# Designing a minibinder against a DsrH like protein

An arginine stood out from one helix of the target, a DsrH like protein, beside a largely hydrophobic surface of helices and strands. The starting minibinder, 91 residues long, met this site mainly through its second and third helices. All structures and binding effects here were inferred by computation, not observed.

Target sequence: MNGGELLDDSENTTRDVFLLTKPPKSDRAKICLRLAALSKNAILYLAGDGVYNLLGDAIEALPSARIFACKEDLEARGVQPGRIAETHCDFYDILVEEMMLDGNRIYTF

Starting binder: MSFFDFFDEEELEEFGEENRELAKEMEEKVKSGDSGSKRKVKEKYREIDEKKDKFLEELIKKVPDTEDLRELLNKVSFASAQSYILVKKLR

A model of the two together, with the target as the first chain:
Amino acid sequence: MNGGELLDDSENTTRDVFLLTKPPKSDRAKICLRLAALSKNAILYLAGDGVYNLLGDAIEALPSARIFACKEDLEARGVQPGRIAETHCDFYDILVEEMMLDGNRIYTF
Amino acid sequence: MSFFDFFDEEELEEFGEENRELAKEMEEKVKSGDSGSKRKVKEKYREIDEKKDKFLEELIKKVPDTEDLRELLNKVSFASAQSYILVKKLR
């Protein structure tokens, strides 16, 4: 654990990692996006039905958050990521690495 | 008033422990390859996921401060994320 290590100005606090697995009409999606929008250092991972959130307006409330979407889940549902989400074939490996970084906090929906 | 006045810490810890036990059980079942065990793990995940709906509904109603809400969610989310990832691997 490197909890005592000082970070530079861009990384001197925790990073908030949000995993969203539910579609936009759900309460889980609504609160997830609200909390992500209020986070200063948010990364949003869209998996499962969570990729449908790319079709709604609510995700536009996250102007500074990075958004990752599972390529397999996008293809299975016919959802295009547009310019707002990054897609990767290693989505879950990237997510696990992010969850394991010291100082990061995870919020699953 | 404290947001903990609305929520039983023991109940939160029990839910967190359920998620951690599920993640450990799922990891063992993925390694074993037994199809019957895989079905039971997926069913247990669904049950815990339904519990999470009720749990989140209670948290949102009872914990008005967003940072306090994030803190409570973080206590259970690592194992919850692990469980989701493992379910995706079980097919």
């Amino acid at each position: 654990m490197n909890g005592g290590e000082l970070l530079d100005d861009s990384e001197n606090t925790t990073r908030d990692v949000f995993l969203l697995t539910k579609p936009p009409k759900s309460d889980r999606a609504k609160i997830c996006l609200r909390l992500a929008a209020l986070s200063k250092n948010a990364i949003l991972y869209l998996a499962g039905d969570g990729v449908y959130n790319l079709l709604g307006d609510a995700i536009e409330a996250l102007p500074s958050a990075r958004i990752f979407a599972c390529k397999e889940d996008l293809e299975a549902r016919g959802v295009q990521p547009g310019r707002i989400a990054e897609t990767h074939c290693d989505f879950y490996d990237i997510l696990v690495e992010e969850m394991m970084l010291d100082g990061n906090r995870i919020y699953t929906f | 008033m404290s947001f903990f006045d609305f929520f039983d810490e023991e109940e939160l810890e029990e839910f967190g422990e359920e998620n951690r036990e599920l993640a450990k059980e799922m990891e063992e079942k993925v390694k074993s390859g037994d199809s019957g065990s895989k079905r039971k793990v997926k069913e247990k995940y669904r049950e815990i996921d339904e519990k999470k709906d009720k749990f989140l509904e209670e948290l949102i109603k009872k914990v008005p401060d967003t940072e306090d809400l994030r803190e409570l969610l973080n206590k259970v989310s690592f194992a919850s994320a692990q469980s989701y990832i493992l379910v995706k691997k079980l097919r």

Each variant was made from and compared with the parent sequence, the best design up to that point. Swaps were always in the binder.

## Helices 2 and 3 around the target's arginine

The first variant combined K52R, R70Q and E71D. K52 had lain against target R28 and T108, R70 against target L35 and Y107, and E71 had grazed target R105. The variant was predicted to bind worse. D71 gained a salt bridge to R105, but the hydrogen bonds from positions 52 and 70 to the target backbone disappeared, perhaps outweighing it.

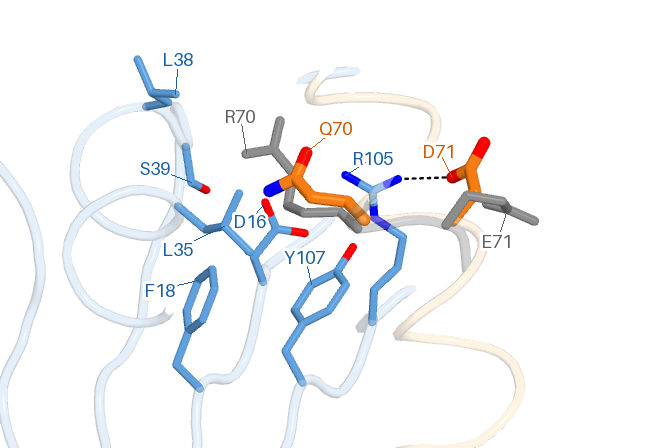
R70Q and E71D near target L35, R105 and Y107, with old side chains gray, new ones orange and target residues blue. Only one of the repeated predictions is pictured each time, with dashes for its possible hydrogen bonds; the text counts only contacts that most of the models share.

D53L and A81Y replaced a salt bridge to target R28 and a small side chain against target M99. The short version of the prediction: likely much worse binding. No reliable pose emerged; the lost charge or the tyrosine's bulk could have been responsible.

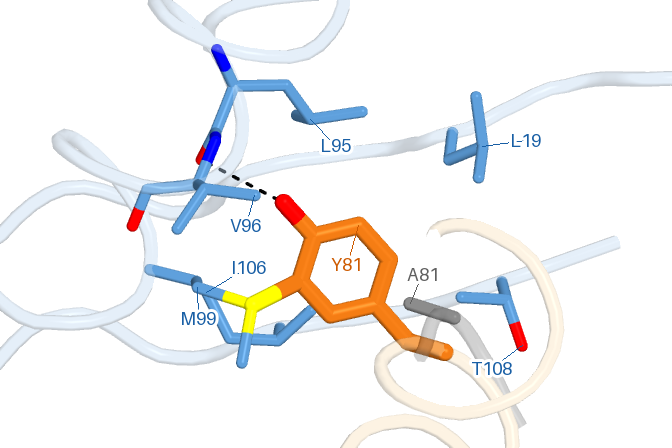
A81Y near target L95, M99 and I106.

D53Q and A81N put amides at the same two contacts. One would have expected this variant to bind far more weakly than the parent sequence. It also lacked a dependable pose. Both variants neutralized 53 and enlarged 81, so the causes could not be separated.

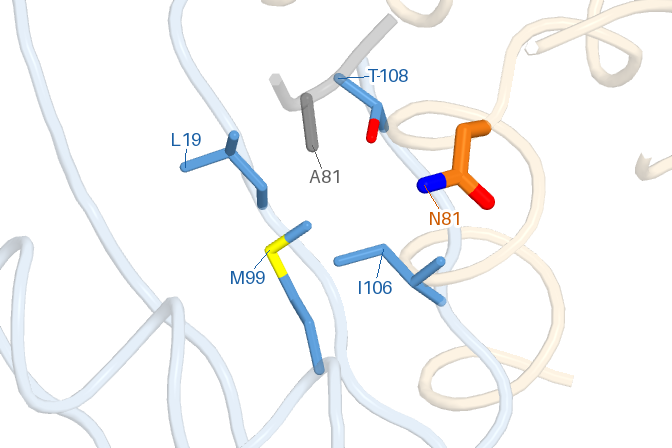
A81N near target M99 and I106, with the variant overlaid on the earlier pose.

## The length of helix 3

E67I, L69K and F78L came next. E67 had no lasting contact, L69 touched target I31 and L35, and F78 touched target M99, M100 and I106. Modelled engagement with the target faded sharply. With no trustworthy pose, a shrunken hydrophobic contact at 78 was only one possible explanation.

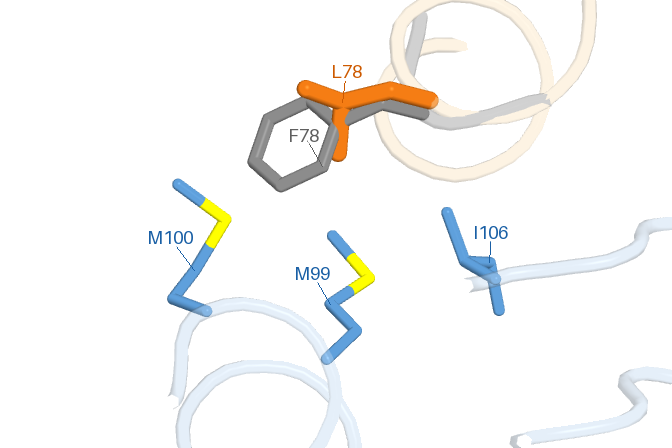
F78L near target M99, M100 and I106.

E71Q and K88W changed a glutamate grazing target R105 and a lysine that paired with target D73 and rested on Y92. Per the model, they probably lowered affinity. W88 lay against target E72 and Y92 but could not replace the salt bridge, and binder L69 lost its hydrophobic contacts.

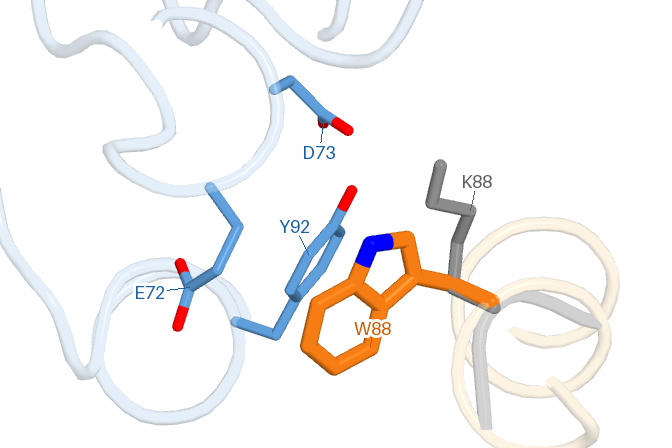
K88W near target E72, D73 and Y92.

L56M and N74F followed. L56 had touched target R28, while N74 lay on target R105 and Y107 and hydrogen-bonded to the I106 backbone. This variant was predicted to bind better and became the parent sequence. M56 additionally reached target I31 and F109, and F74 traded the hydrogen bond for a ring against R105 and Y107. Broader nonpolar packing plausibly helped.

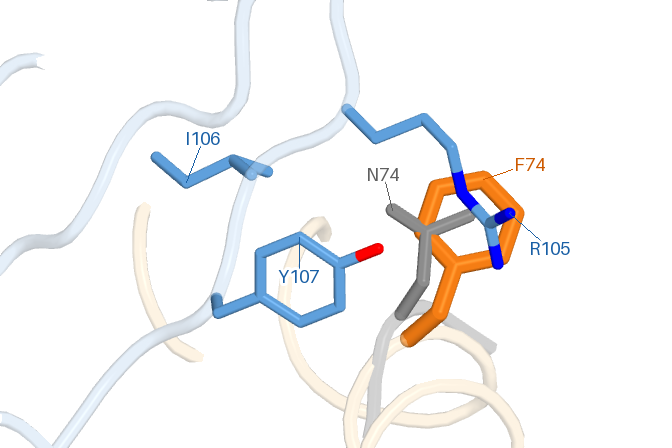
N74F near target R105, I106 and Y107.

R70M and Y84F were paired next. R70 now bridged to target D16 and touched Y107; Y84 lay among target T21, A47 and Y92, hydrogen-bonded to the G48 backbone. The short version: better predicted binding, and both swaps were kept. M70 nestled against target F18, L35 and Y107, while F84 retained the ring's packing. These greasy surroundings apparently made the polar bonds dispensable.

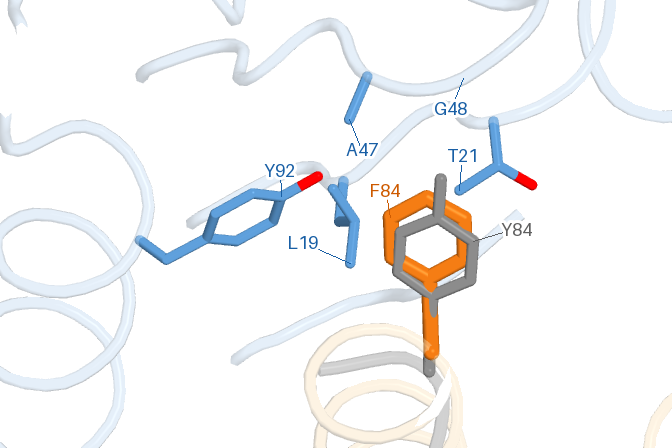
Y84F near target T21, A47, G48 and Y92.

## Contacts with the target's helix and final strand

T66V, L69E and F74N altered a loop residue skimming target L35 and L38, the leucine on target I31 and L35, and the ring on target R105 and Y107. Much weaker binding was expected. V66 touched L35, E69 made no lasting contact, and N74 regained its backbone hydrogen bond. Lost nonpolar surface was a plausible cause.

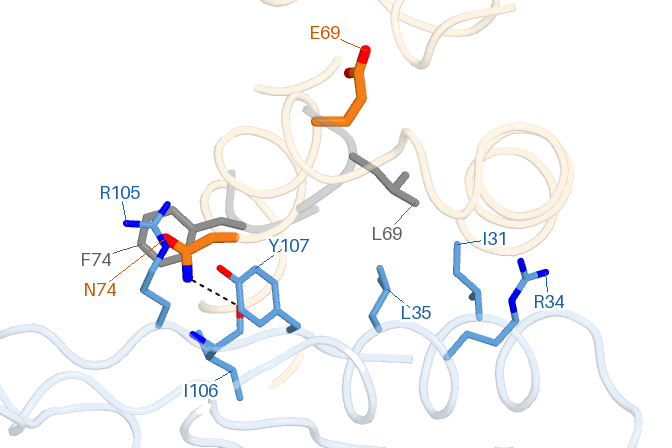
F74N and L69E near target I31, L35, R105 and Y107.

M56R, M70V and F84Q changed the residues on target R28 and F109, on target F18, L35 and Y107, and on target T21, A47 and Y92, respectively. Computed engagement fell steeply. No pose was convincing. Charge repulsion at 56, shorter reach at 70 and the missing ring at 84 could each have contributed.

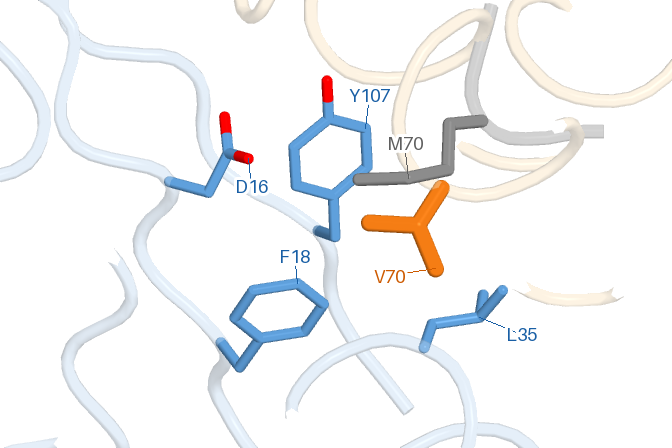
M70V near target F18, L35 and Y107, with the variant overlaid on the earlier pose.

K52Y and F74W replaced a lysine close to the like-charged target R28 and the ring on target R105 and Y107. Per the model, affinity probably stayed about the same, and the parent sequence was retained. Y52 preserved a hydrogen bond to the target T108 backbone, and W74 kept the same partners, suggesting room for a larger aromatic.

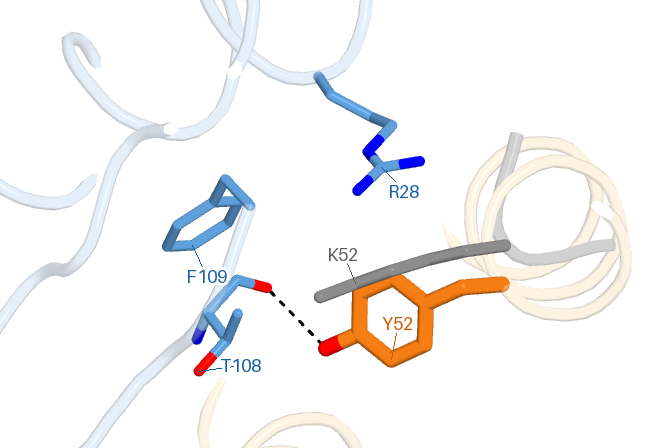
K52Y near target R28, T108 and F109.

M56L and F74N restored the starting residues against target R28 and F109 and against target R105 and Y107. The variant was predicted to bind worse. L56 fell short of F109, and N74 recovered its hydrogen bond without evident benefit. This supported the earlier pair of swaps but isolated neither.

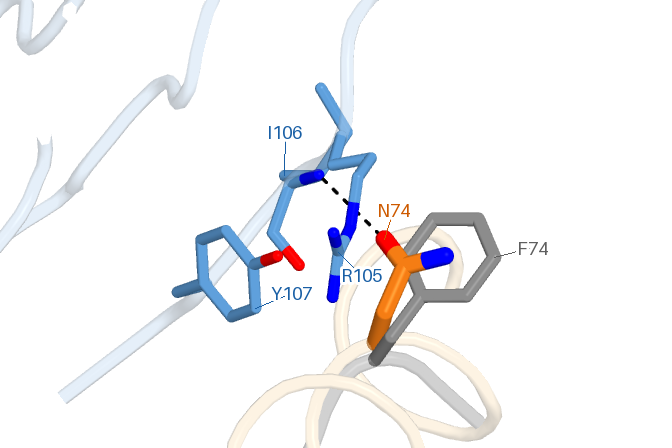
F74N near target R105, I106 and Y107.

## The middle and far end of helix 3

S77N, F84Y and K88R came together. S77 had hugged target residues 106 to 108, hydrogen-bonding to T108; F84 and K88 both touched target Y92, and K88 paired with target D73. The short version: much worse predicted binding. Y84 and R88 added hydrogen bonds, but N77 retained only target Y107. Losing serine's close fit seemed the likeliest cause.

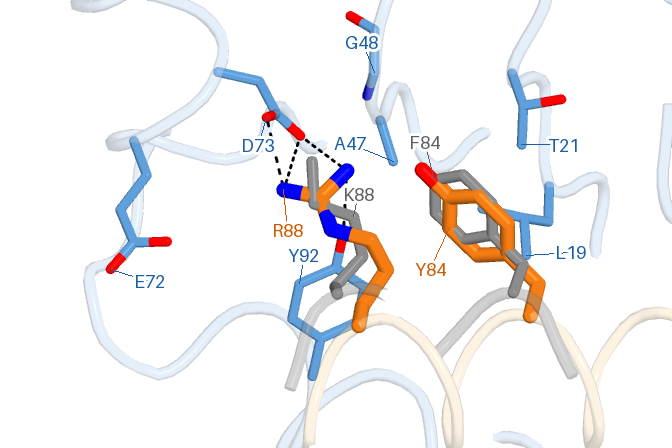
F84Y and K88R near target G48, D73 and Y92.

M56S and K88A shortened the side chains on target R28 and F109 and on target D73 and Y92. One would have expected a far looser hold. S56 had no lasting partner, and A88 kept Y92 without the salt bridge. Binder D49 also lost target R28, so several weakened contacts may have added up.

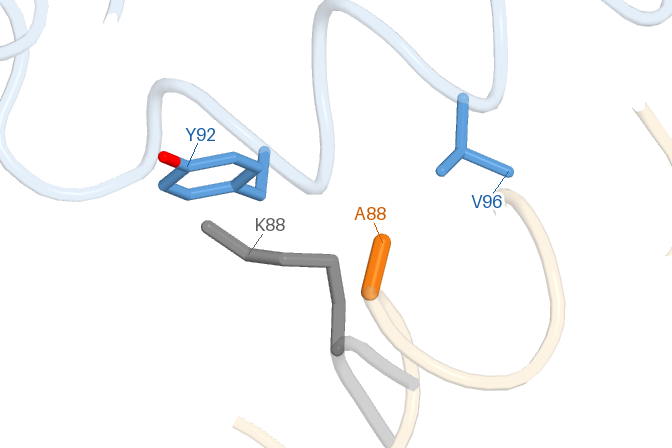
K88A near target Y92 and V96, with the old binder overlaid on the new pose.

M70R, F74S and S80A changed two residues flanking target Y107 and a serine on target T108. Predicted engagement faded greatly. R70 hydrogen-bonded to the target L35 backbone but missed F18, S74 only brushed the strand, and A80 kept its contact. Thinner hydrophobic cover around Y107 offered an explanation.

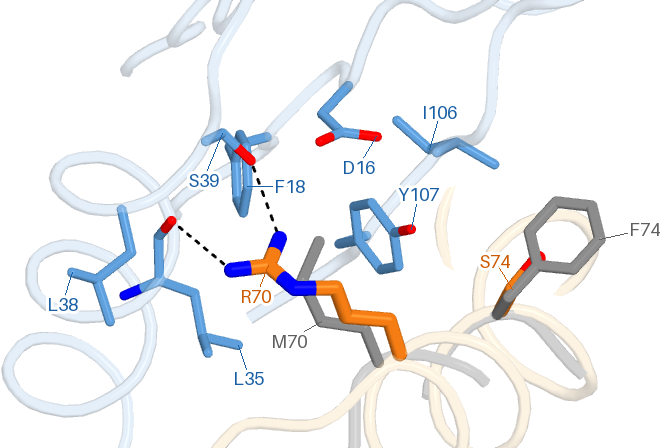
M70R and F74S near target F18, L35 and Y107.

M56L and F84G replaced the methionine on target R28 and F109 and the ring among target T21, A47 and Y92. Per the model, affinity probably dropped sharply. No credible pose remained. Since L56 had allowed one before, suspicion fell on glycine, which removed the ring and tends to destabilize helices.

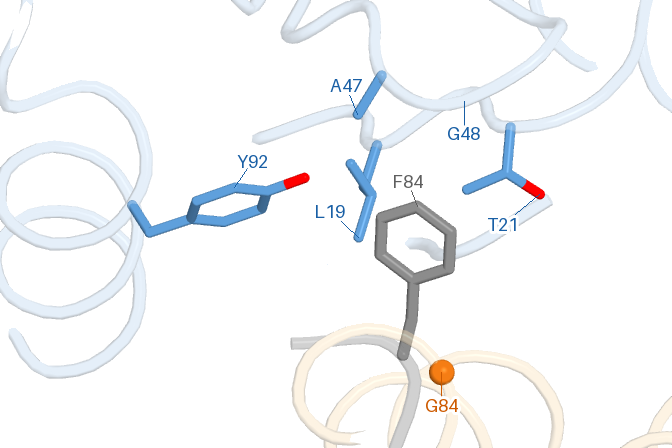
F84G near target T21, A47 and Y92, with the variant overlaid on the earlier pose.

## Helices 1 and 2 and the start of helix 3

G16L, M56I and L69E were combined. G16, in helix 1, had no lasting target contact; M56 touched target R28 and F109, and L69 target I31 and L35. The variant was predicted to bind better and became the parent sequence. I56 kept only R28, while L16 and E69 held no target partner. Binder E57 and I60 gained R28, binder D49 lost its salt bridges, and binder P64 reached L35. These contacts did not clearly explain the gain, though leucine may have steadied helix 1. E69's earlier poor showing evidently depended on context.

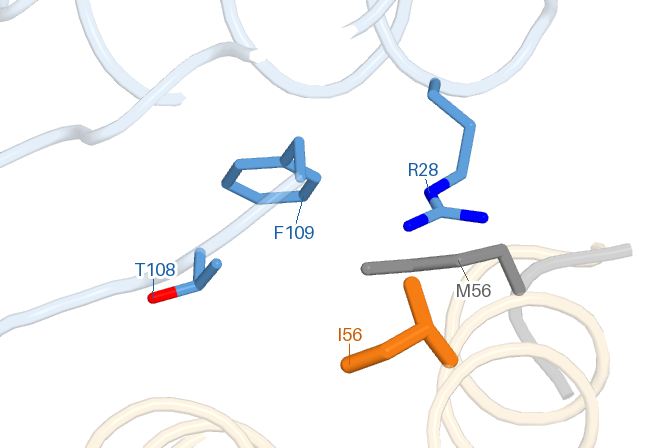
M56I near target R28, T108 and F109.

V41L and E57H changed a residue without lasting target contact and a glutamate paired with target R28. The short version of the prediction: likely no change, so neither was kept. Neither new residue held a target contact, suggesting that this salt bridge was expendable, perhaps because binder D53 also paired with R28.

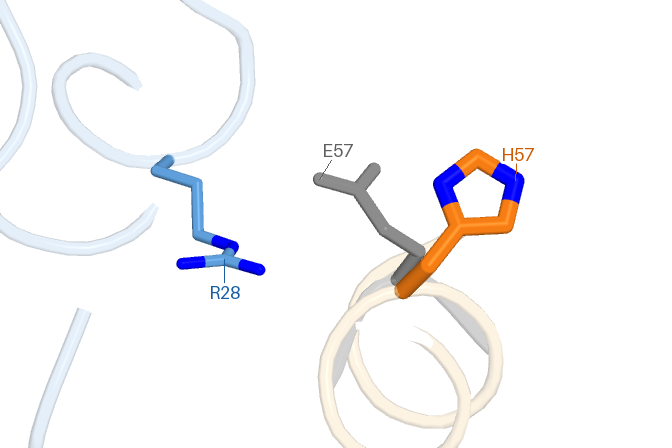
E57H near target R28.

## What the predictions favored

The best design carried G16L, M56I, L69E, R70M, N74F and Y84F. It was predicted to bind far better than the start, with a confidently modelled interface.

Final binder: MSFFDFFDEEELEEFLEENRELAKEMEEKVKSGDSGSKRKVKEKYREIDEKKDKFIEELIKKVPDTEDEMELLFKVSFASAQSFILVKKLR

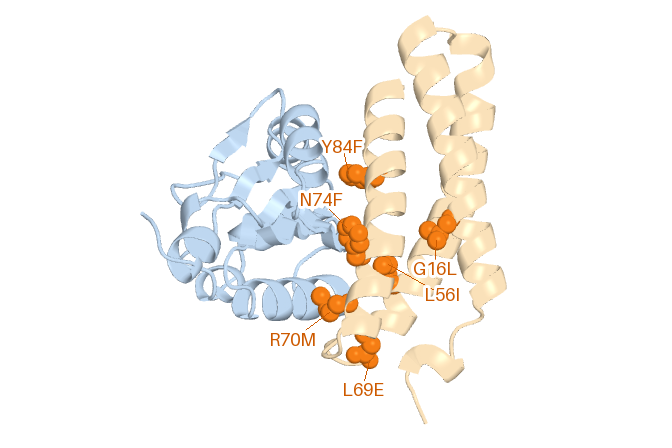
The final complex, with the target pale blue, the binder pale orange and changed side chains as orange spheres.

Swaps always came in groups, so preferences at single positions remained inferences. The predictions favored hydrophobic cover along helix 3: methionine at 70 and an aromatic at 74 around target Y107, phenylalanine at 78 on target M99 and M100, and phenylalanine at 84 beside target Y92. Between these, they favored small residues, with S77 hydrogen-bonded to target T108 and A81 against target M99. Near target R28, they favored acidic D53 and methionine or isoleucine at 56. Lysine remained the preferred choice at 88, while 57 and 69 could do without direct contacts.

The predictions argued against enlarging 77 or 81, neutralizing 53, putting serine or arginine at 56, and giving up the rings at 74, 78 or 84. Added hydrogen bonds did not appear to make up for lost packing.